The target is a post-transcriptional regulator from Bacillales; the sequence may be one domain of it.

Target sequence: MPEHELMQCIEELCNSKAREFRMYGYENVTGEQVWACVSENYRRGWPRLNRLVNDIISLKANRFMNWLMLSVYKDDDDKNEKK

Starting binder, a nanobody: QVQLQESGGGLVQAGGSLRLSCAASGSGVLIVRVGWYRQAPGKEREQVAGIEINDPITYADSVKGRFTISRDNDTVYLQMNSLKPEDTAVYYCAAKVSPPFPGHEPTTYWGQGTQVTVSS

Both chains are numbered sequentially from their first residue. Nothing here was measured in a lab: the structures are computed models, and every effect was called from a structure prediction model's own score for the interface.

The first step combined three changes: I to H at position 31, V to I at position 34 and D to R at position 55. The set is worth a look, because it was predicted to impair binding to the target. In the starting design, binder I31 in CDR1 packed on target W46 and paired backbone to backbone with target G45. Binder V34 also packed on W46, while binder D55 in CDR2 formed a salt bridge with target R48. The variant had no reliable modelled interface, so its new contacts can't be read. Arginine at 55 would put a positive charge where a negative one had met R48, a likely problem, though the three changes weren't separated. None was kept.

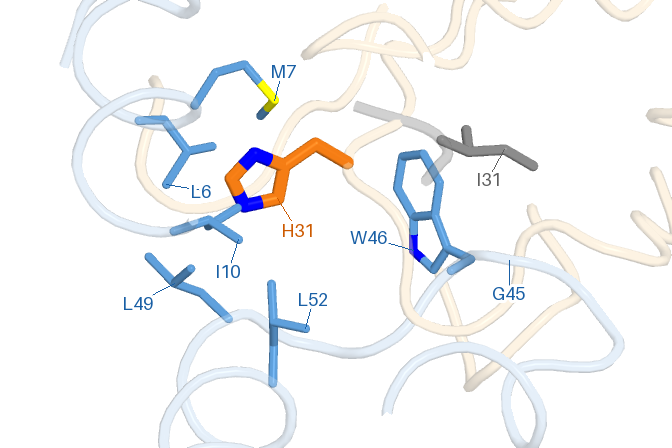
I to H at position 31, laid onto the earlier design's pose, with the old side chain in gray, the new one in orange and target residues including G45 and W46 in blue. The close-ups each come from a single predicted structure, whose polar contacts are dashed; only those that persist from model to model count as bonds in the text.

The next step paired E to S at position 52 with P to Y at position 99. Per the model, the pair probably enhanced recognition of the target, and by a large margin. Position 52, in CDR2, had only a marginal contact with target W46 before and after. Position 99, in CDR3, changed more: the proline had grazed target M7, whereas the tyrosine hydrogen-bonded to target E32 and packed on E32 and W35. A tyrosine can offer both an aromatic ring and a polar hydroxyl, which probably suited this spot. Nearby, binder S27 gained packing on R43, the backbone of binder G28 a hydrogen bond to W35, and binder P102 packing on E11. Both changes were carried forward, without showing how much each contributed.

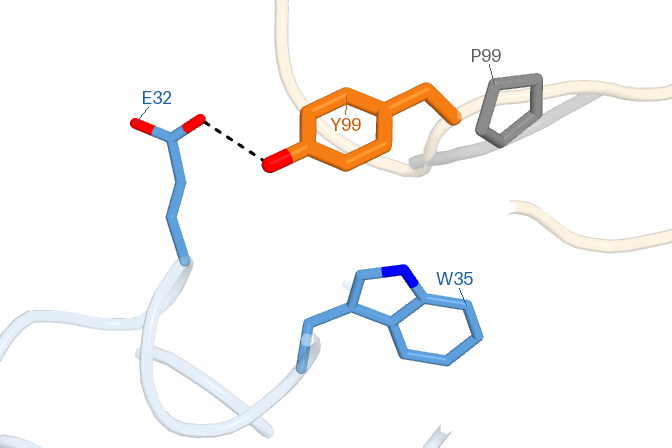
P to Y at position 99, shown with target E32 and W35.

Three changes were then made together: G to M at position 28, L to F at position 30 and P to V at position 100. In terms of binding, the set was a predicted step backward from the best design so far. The new side chains did find partners. Binder M28 packed on target R43 and R44, F30 kept the leucine's contacts with M7, W35, P47 and L52 and added I10, and V100 kept I10 and W35 and added E11. But the backbone hydrogen bonds from G28 to W35 and from G26 to R43 disappeared, as did the one between binder Y99 and E32. Extra packing perhaps didn't make up for the lost polar contacts. The changes were dropped.

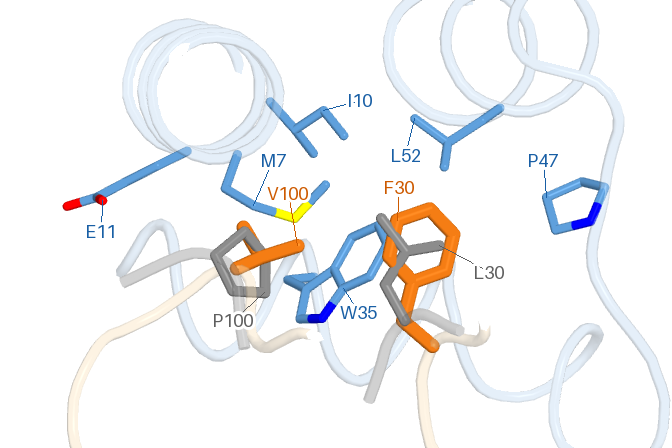
L to F at position 30 and P to V at position 100, shown with target residues including M7, I10, W35 and P47.

Variant L to I at position 30, S to N at position 98 and P to S at position 100 on the binder came next; its predicted affinity was greatly decreased relative to the best design so far. Binder L30 had packed on target M7, W35, P47 and L52, S98 had hydrogen-bonded to E3 and packed on M7, and P100 had packed on I10 and W35. No dependable interface was predicted for the variant. Serine is smaller and more polar than proline, so it probably suited the greasy surface of I10 and W35 less well, but the set doesn't isolate that effect. None of the three was kept.

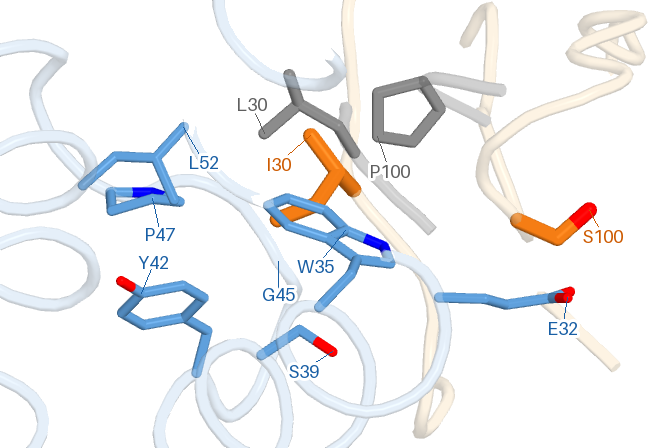
L to I at position 30 and P to S at position 100, shown with target residues including W35, P47 and L52.

The next step joined I to Y at position 31 with S to N at position 98. Predicted binding of this binder to the target, given the two changes, stayed about level. Binder Y31 still packed on target W46, and N98 still hydrogen-bonded to E3 and packed on M7. Asparagine, like serine, is polar and uncharged, which may be why it kept that contact. Around W46, binder A24, A95 and the backbone of D74 gained contacts while I51 lost its packing. The pair wasn't adopted.

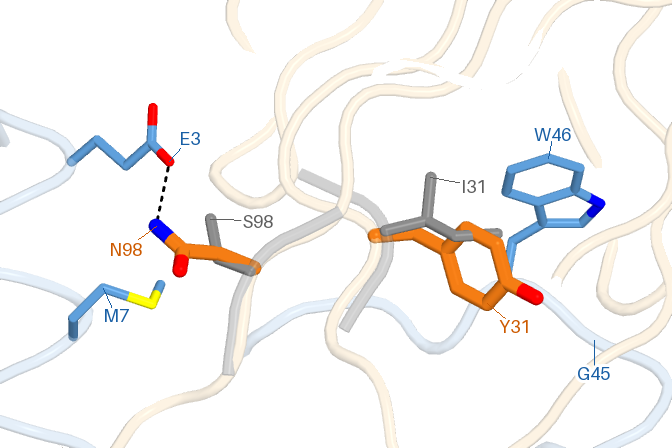
I to Y at position 31 and S to N at position 98, shown with target E3, M7, G45 and W46.

G to D at position 26 was tried alone. It is worth a look, because it was predicted to leave binding to the target about the same. The glycine, in CDR1, had paired backbone to backbone with target R43. The aspartate kept only a marginal contact there, and neighboring binder S27 stopped packing on R43. Those losses would suggest a weaker interface, so the contacts don't explain the level result. The glycine stayed.

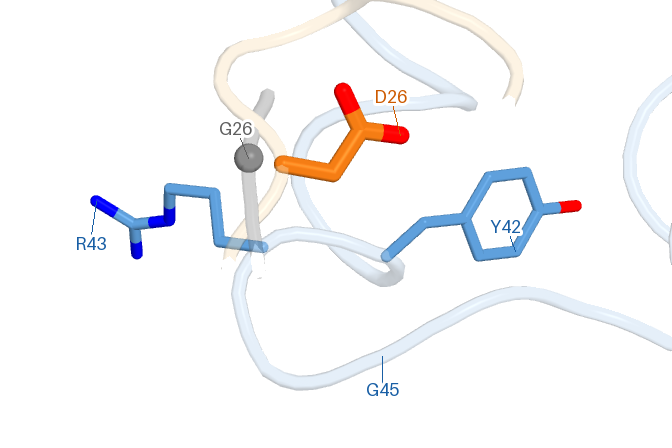
G to D at position 26, shown with target Y42, R43 and G45.

Next came S to P at position 52, I to L at position 53 and F to H at position 101. Per the model, the set probably impaired recognition of the target severely. Binder F101, in CDR3, had packed on target E11, C14, G31, E32 and W35; H101 kept only E32 and W35. In CDR2, L53 packed on L6, R48 and L49 instead of W46, and P52 lost its marginal contact with W46. The hydrogen bonds from binder S98 to E3 and from Y99 to E32 were also lost. Histidine is smaller and more polar than phenylalanine, a plausible reason for the thinner packing at 101, though all three changes may have contributed. The earlier residues were retained.

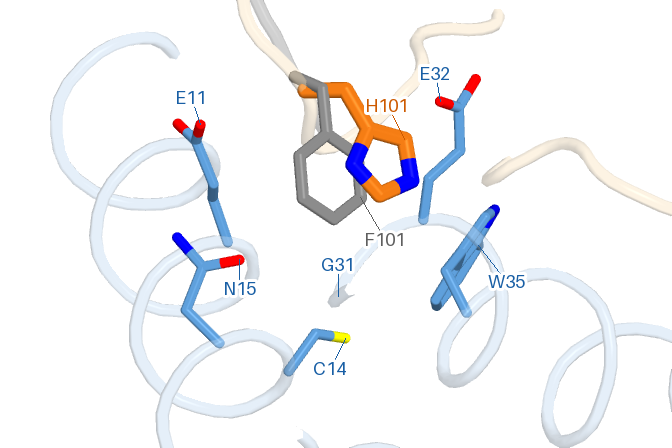
F to H at position 101, shown with target residues including E11, C14, E32 and W35.

The following step combined S to P at position 27 with F to M at position 101. In terms of binding, the pair was a predicted step backward from the best design so far. Binder M101 still packed on target E11, G31, E32 and W35 but no longer on C14, and P27 had only a marginal contact with R43, where the serine had packed. Methionine lacks phenylalanine's aromatic ring, which may have mattered beside W35. The pair can't show which change did the harm, and neither was kept.

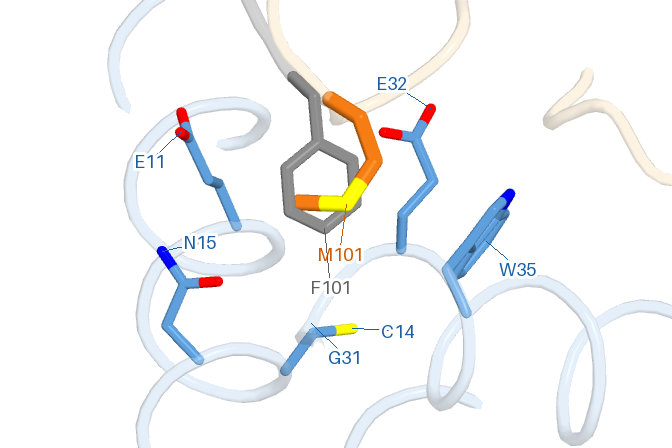
F to M at position 101, shown with target residues including E11, C14, G31 and W35.

Variant F to W at position 101 on the binder was a single change; its predicted affinity was decreased relative to the best design so far. The tryptophan packed on the same five target residues as the phenylalanine: E11, C14, G31, E32 and W35. The losses were elsewhere, in the packing of binder S27 on R43 and the backbone hydrogen bond from G28 to W35. Tryptophan is larger, so accommodating it may have disturbed the neighboring fit. Phenylalanine stayed.

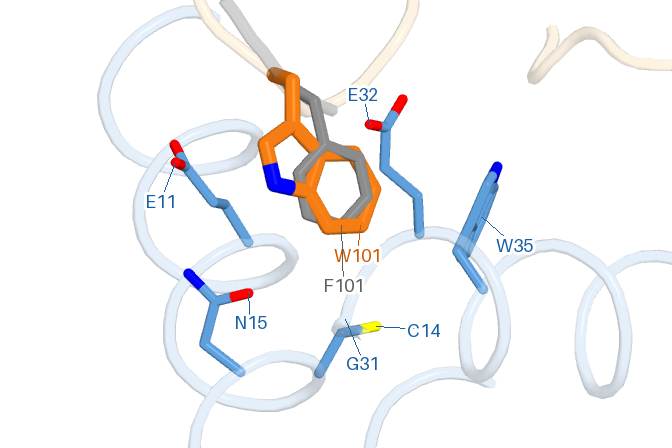
F to W at position 101, shown with target residues including E11, C14, E32 and W35.

I to L at position 51, S to G at position 52 and P to A at position 100 were tried together. Predicted binding of this binder to the target, given these changes, dropped sharply. Binder I51 had packed on target W46, S52 had made only a marginal contact with it, and P100 had packed on I10 and W35. The variant's interface wasn't modelled with any confidence. Alanine offers less surface for packing than proline, a possible weakness at position 100, but the result belongs to the whole set. The design went on without them.

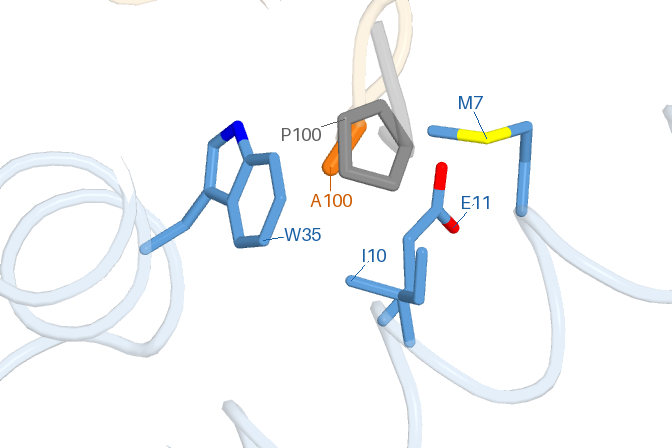
P to A at position 100, shown with target M7, I10, E11 and W35.

S to R at position 98 was another single change. It is worth a look, because it was predicted to improve binding to the target. The serine had hydrogen-bonded to target E3 and packed on M7. The arginine packed on both residues and formed a salt bridge with E3. Its positive charge opposite an acidic residue is the likely reason for the gain. R98 became part of the best design so far.

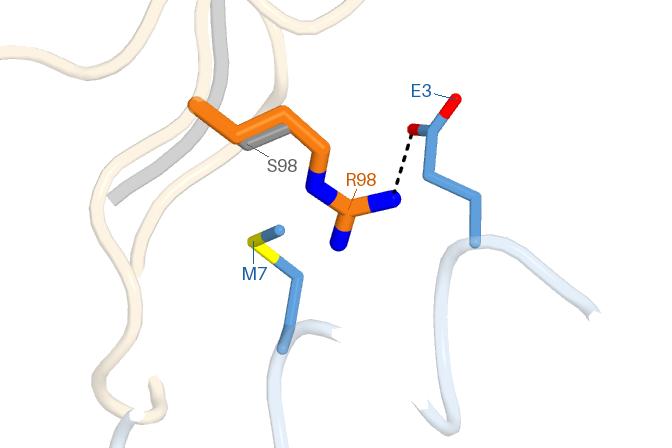
S to R at position 98, shown with target E3 and M7.

The next set was N to A at position 54, K to Y at position 96 and P to S at position 102. Per the model, it probably impaired recognition of the target. Binder N54, in CDR2, had hydrogen-bonded to the backbone of target M1 and packed on L6, and A54 kept just a marginal contact with M1. In CDR3, Y96 lost the lysine's salt bridge with E3, and S102 lost the proline's packing on E11. The hydrogen bond from binder Y99 to E32 went too. Giving up the lysine's positive charge near E3 is one likely cost, but not an isolated one. All three changes were left out.

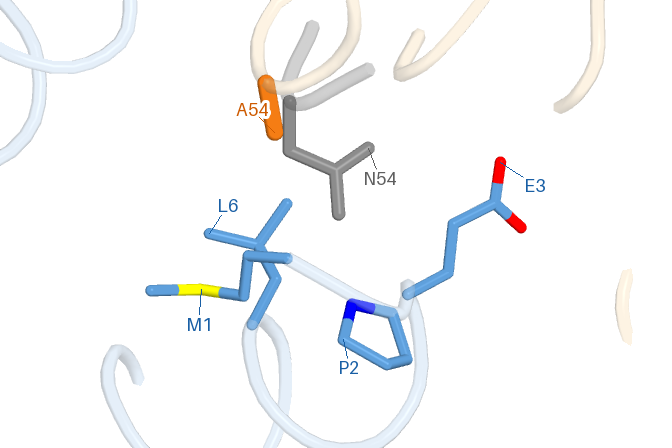
N to A at position 54, shown with target M1, P2, E3 and L6.

V to Y at position 32 and T to N at position 58 followed. In terms of binding, the pair was a predicted improvement over the best design so far. Binder V32, in CDR1, had packed on target E3; Y32 packed on both E3 and M7. Position 58, in CDR2, had no steady target contact before or after. The side chain of binder S25 gained a hydrogen bond to the backbone of R43, while G26 lost its backbone pairing there and N54 lost its contacts with M1 and L6. Tyrosine's larger surface probably helped at position 32, though the pair was never split. Both changes were carried forward.

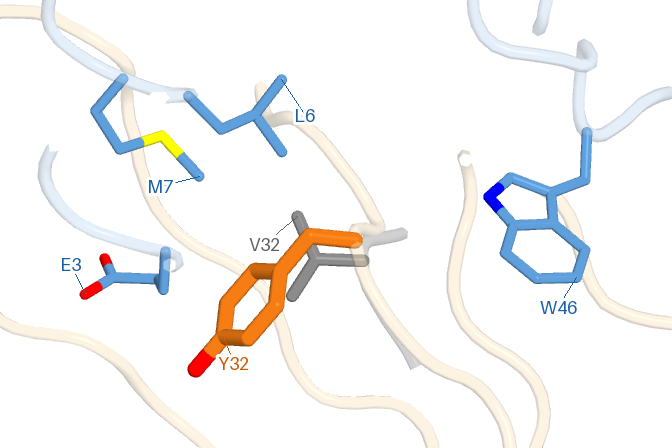
V to Y at position 32, shown with target E3, L6, M7 and W46.

Variant V to A at position 34 and F to N at position 101 on the binder was next; its predicted affinity was greatly decreased relative to the best design so far. Binder V34 had packed on target W46, and F101 on E11, C14, G31, E32 and W35. The model couldn't place the variant reliably. Both replacements are smaller, and asparagine is also polar, so lost hydrophobic packing is a likely cause, without a way to divide the blame. The valine and phenylalanine stayed.

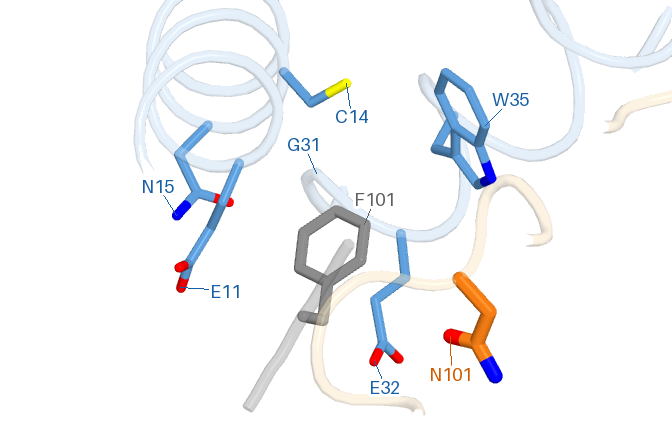
F to N at position 101, laid onto the earlier design's pose, with target residues including E11, C14, E32 and W35.

R to G at position 33, N to A at position 54 and P to S at position 56 were then combined. Predicted binding of this binder to the target, given the three changes, rose. Position 33 had a marginal contact with target W46 before and after, and position 56 had no steady contact in either design. Binder N54 had packed on L49, and A54 only grazed it. Elsewhere, the side chain of binder R71 gained a hydrogen bond to the backbone of P47 and D74 gained packing on W46, while I53 lost its packing on W46. These mixed shifts don't clearly explain the gain. All three changes were carried forward, including the N54 change that had been part of an earlier, weaker set.

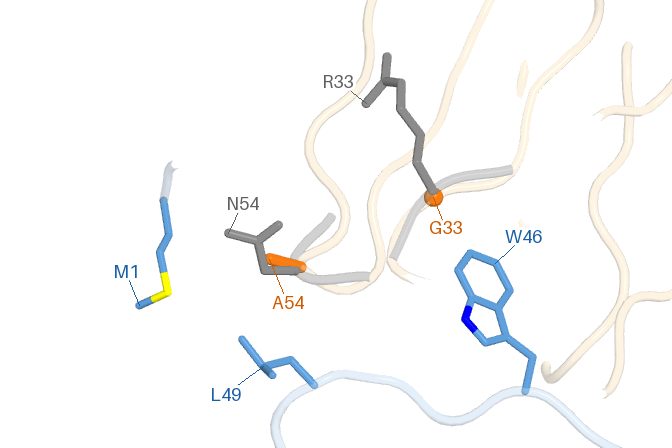
R to G at position 33 and N to A at position 54, shown with target M1, W46 and L49.

The next step paired F to D at position 101 with P to L at position 106. It is worth a look, because it was predicted to impair binding to the target badly. Binder F101 had its usual five partners, and P106 had no steady target contact. No trustworthy interface was predicted for the variant. Aspartate would bring a negative charge close to target E11 and E32, both acidic, so repulsion is a likely contributor. Neither change was kept.

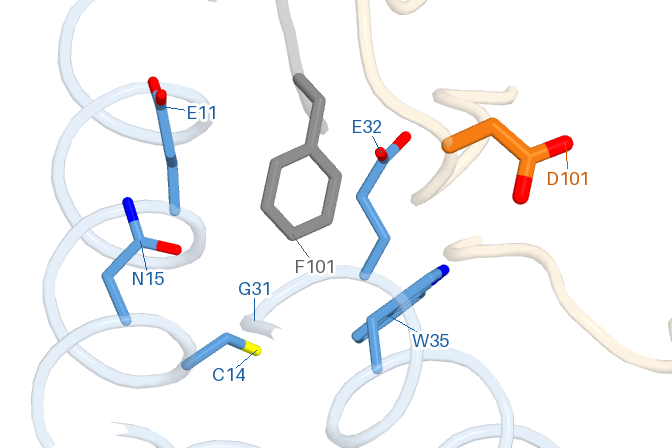
F to D at position 101, laid onto the earlier design's pose, with target residues including E11, E32 and W35.

S to N at position 52 was then tried with F to M at position 101. Per the model, the pair probably impaired recognition of the target by a wide margin. Binder M101 packed on target E11, C14, G31 and E32 but lost W35, while N52 made only marginal contacts with M1, L6 and W46. Binder S25 lost its hydrogen bond to the backbone of R43, and G26 its backbone pairing with Y42. The missing aromatic ring beside W35 may again have mattered, but position 52 had changed too. The earlier residues stayed.

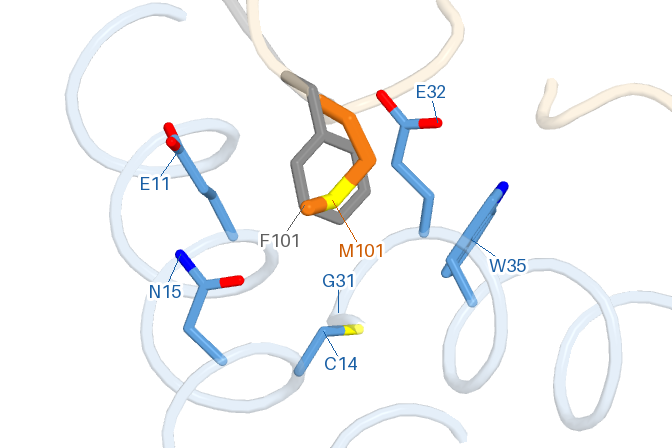
F to M at position 101, shown with target residues including E11, C14, G31 and W35.

V to A at position 29, D to Y at position 55 and R to F at position 98 were made together. In terms of binding, the set was a large predicted step backward from the best design so far. Binder Y55 still packed on target R48 but lost the aspartate's salt bridge. F98 packed on L6, M7 and I10 but gave up the arginine's salt bridge with E3. A29 lost a marginal contact with W35. Trading two charged pairs for uncharged contacts is the likeliest reason, although the set doesn't weigh them separately. None was adopted.

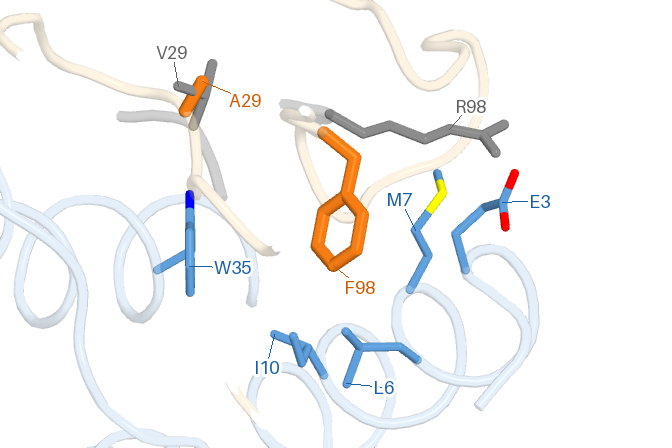
V to A at position 29 and R to F at position 98, shown with target residues including E3, M7, I10 and W35.

The best design overall was therefore the one reached with G33, A54 and S56, which also carried Y32, S52, N58, R98 and Y99. It was predicted to bind far better than the starting design.

Final binder: QVQLQESGGGLVQAGGSLRLSCAASGSGVLIYGVGWYRQAPGKEREQVAGISIADSINYADSVKGRFTISRDNDTVYLQMNSLKPEDTAVYYCAAKVRYPFPGHEPTTYWGQGTQVTVSS

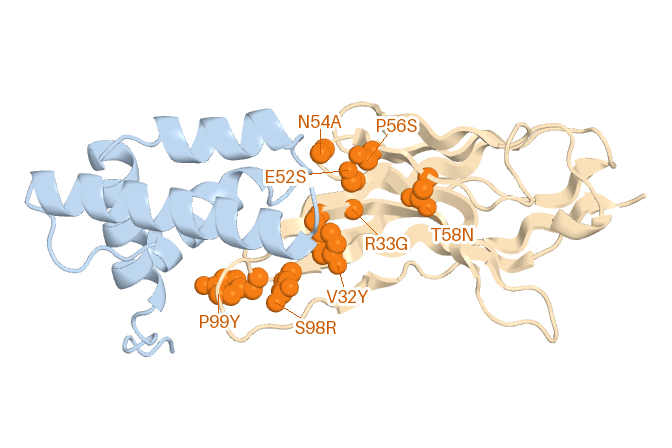
The whole final complex, with the target in pale blue, the binder in pale orange and the side chains that differ from the start as orange spheres.

For this target, the predictions favor a hydrophobic, aromatic center with charged contacts around it. Binder F101 sits against E11, C14, G31, E32 and W35. Histidine, methionine, asparagine, aspartate and tryptophan all ranked worse there, though only tryptophan was tested alone. Beside it, P100 packs on I10 and W35, and valine, serine and alanine each appeared only in losing sets. Y99 suits E32 and W35 by combining a ring with a polar group, but it arrived together with S52.

Position 98 has the clearest lesson: arginine, tested alone, was favored opposite E3. Asparagine came through one level pair, while phenylalanine was in a losing set. D55 is best kept as the partner of R48, since both arginine and tyrosine there came with losses. On the CDR1 side, the predictions favor a hydrophobic residue at 30, with leucine the safest choice, valine at 34 against W46, and tyrosine at 32 over E3 and M7, with the credit for that tyrosine shared with N58.

What to avoid is a small or polar replacement in the hydrophobic center, a negative charge near E11 and E32, or a positive one facing R48. Added bulk isn't a safe bet either, as tryptophan at 101 showed. Positions 26 and 31 look more tolerant: aspartate at 26 was level alone, and tyrosine at 31 was level in a pair, though histidine at 31 was in a losing set. Alanine at 54 appeared in both a losing and a winning set, so its own effect remains open.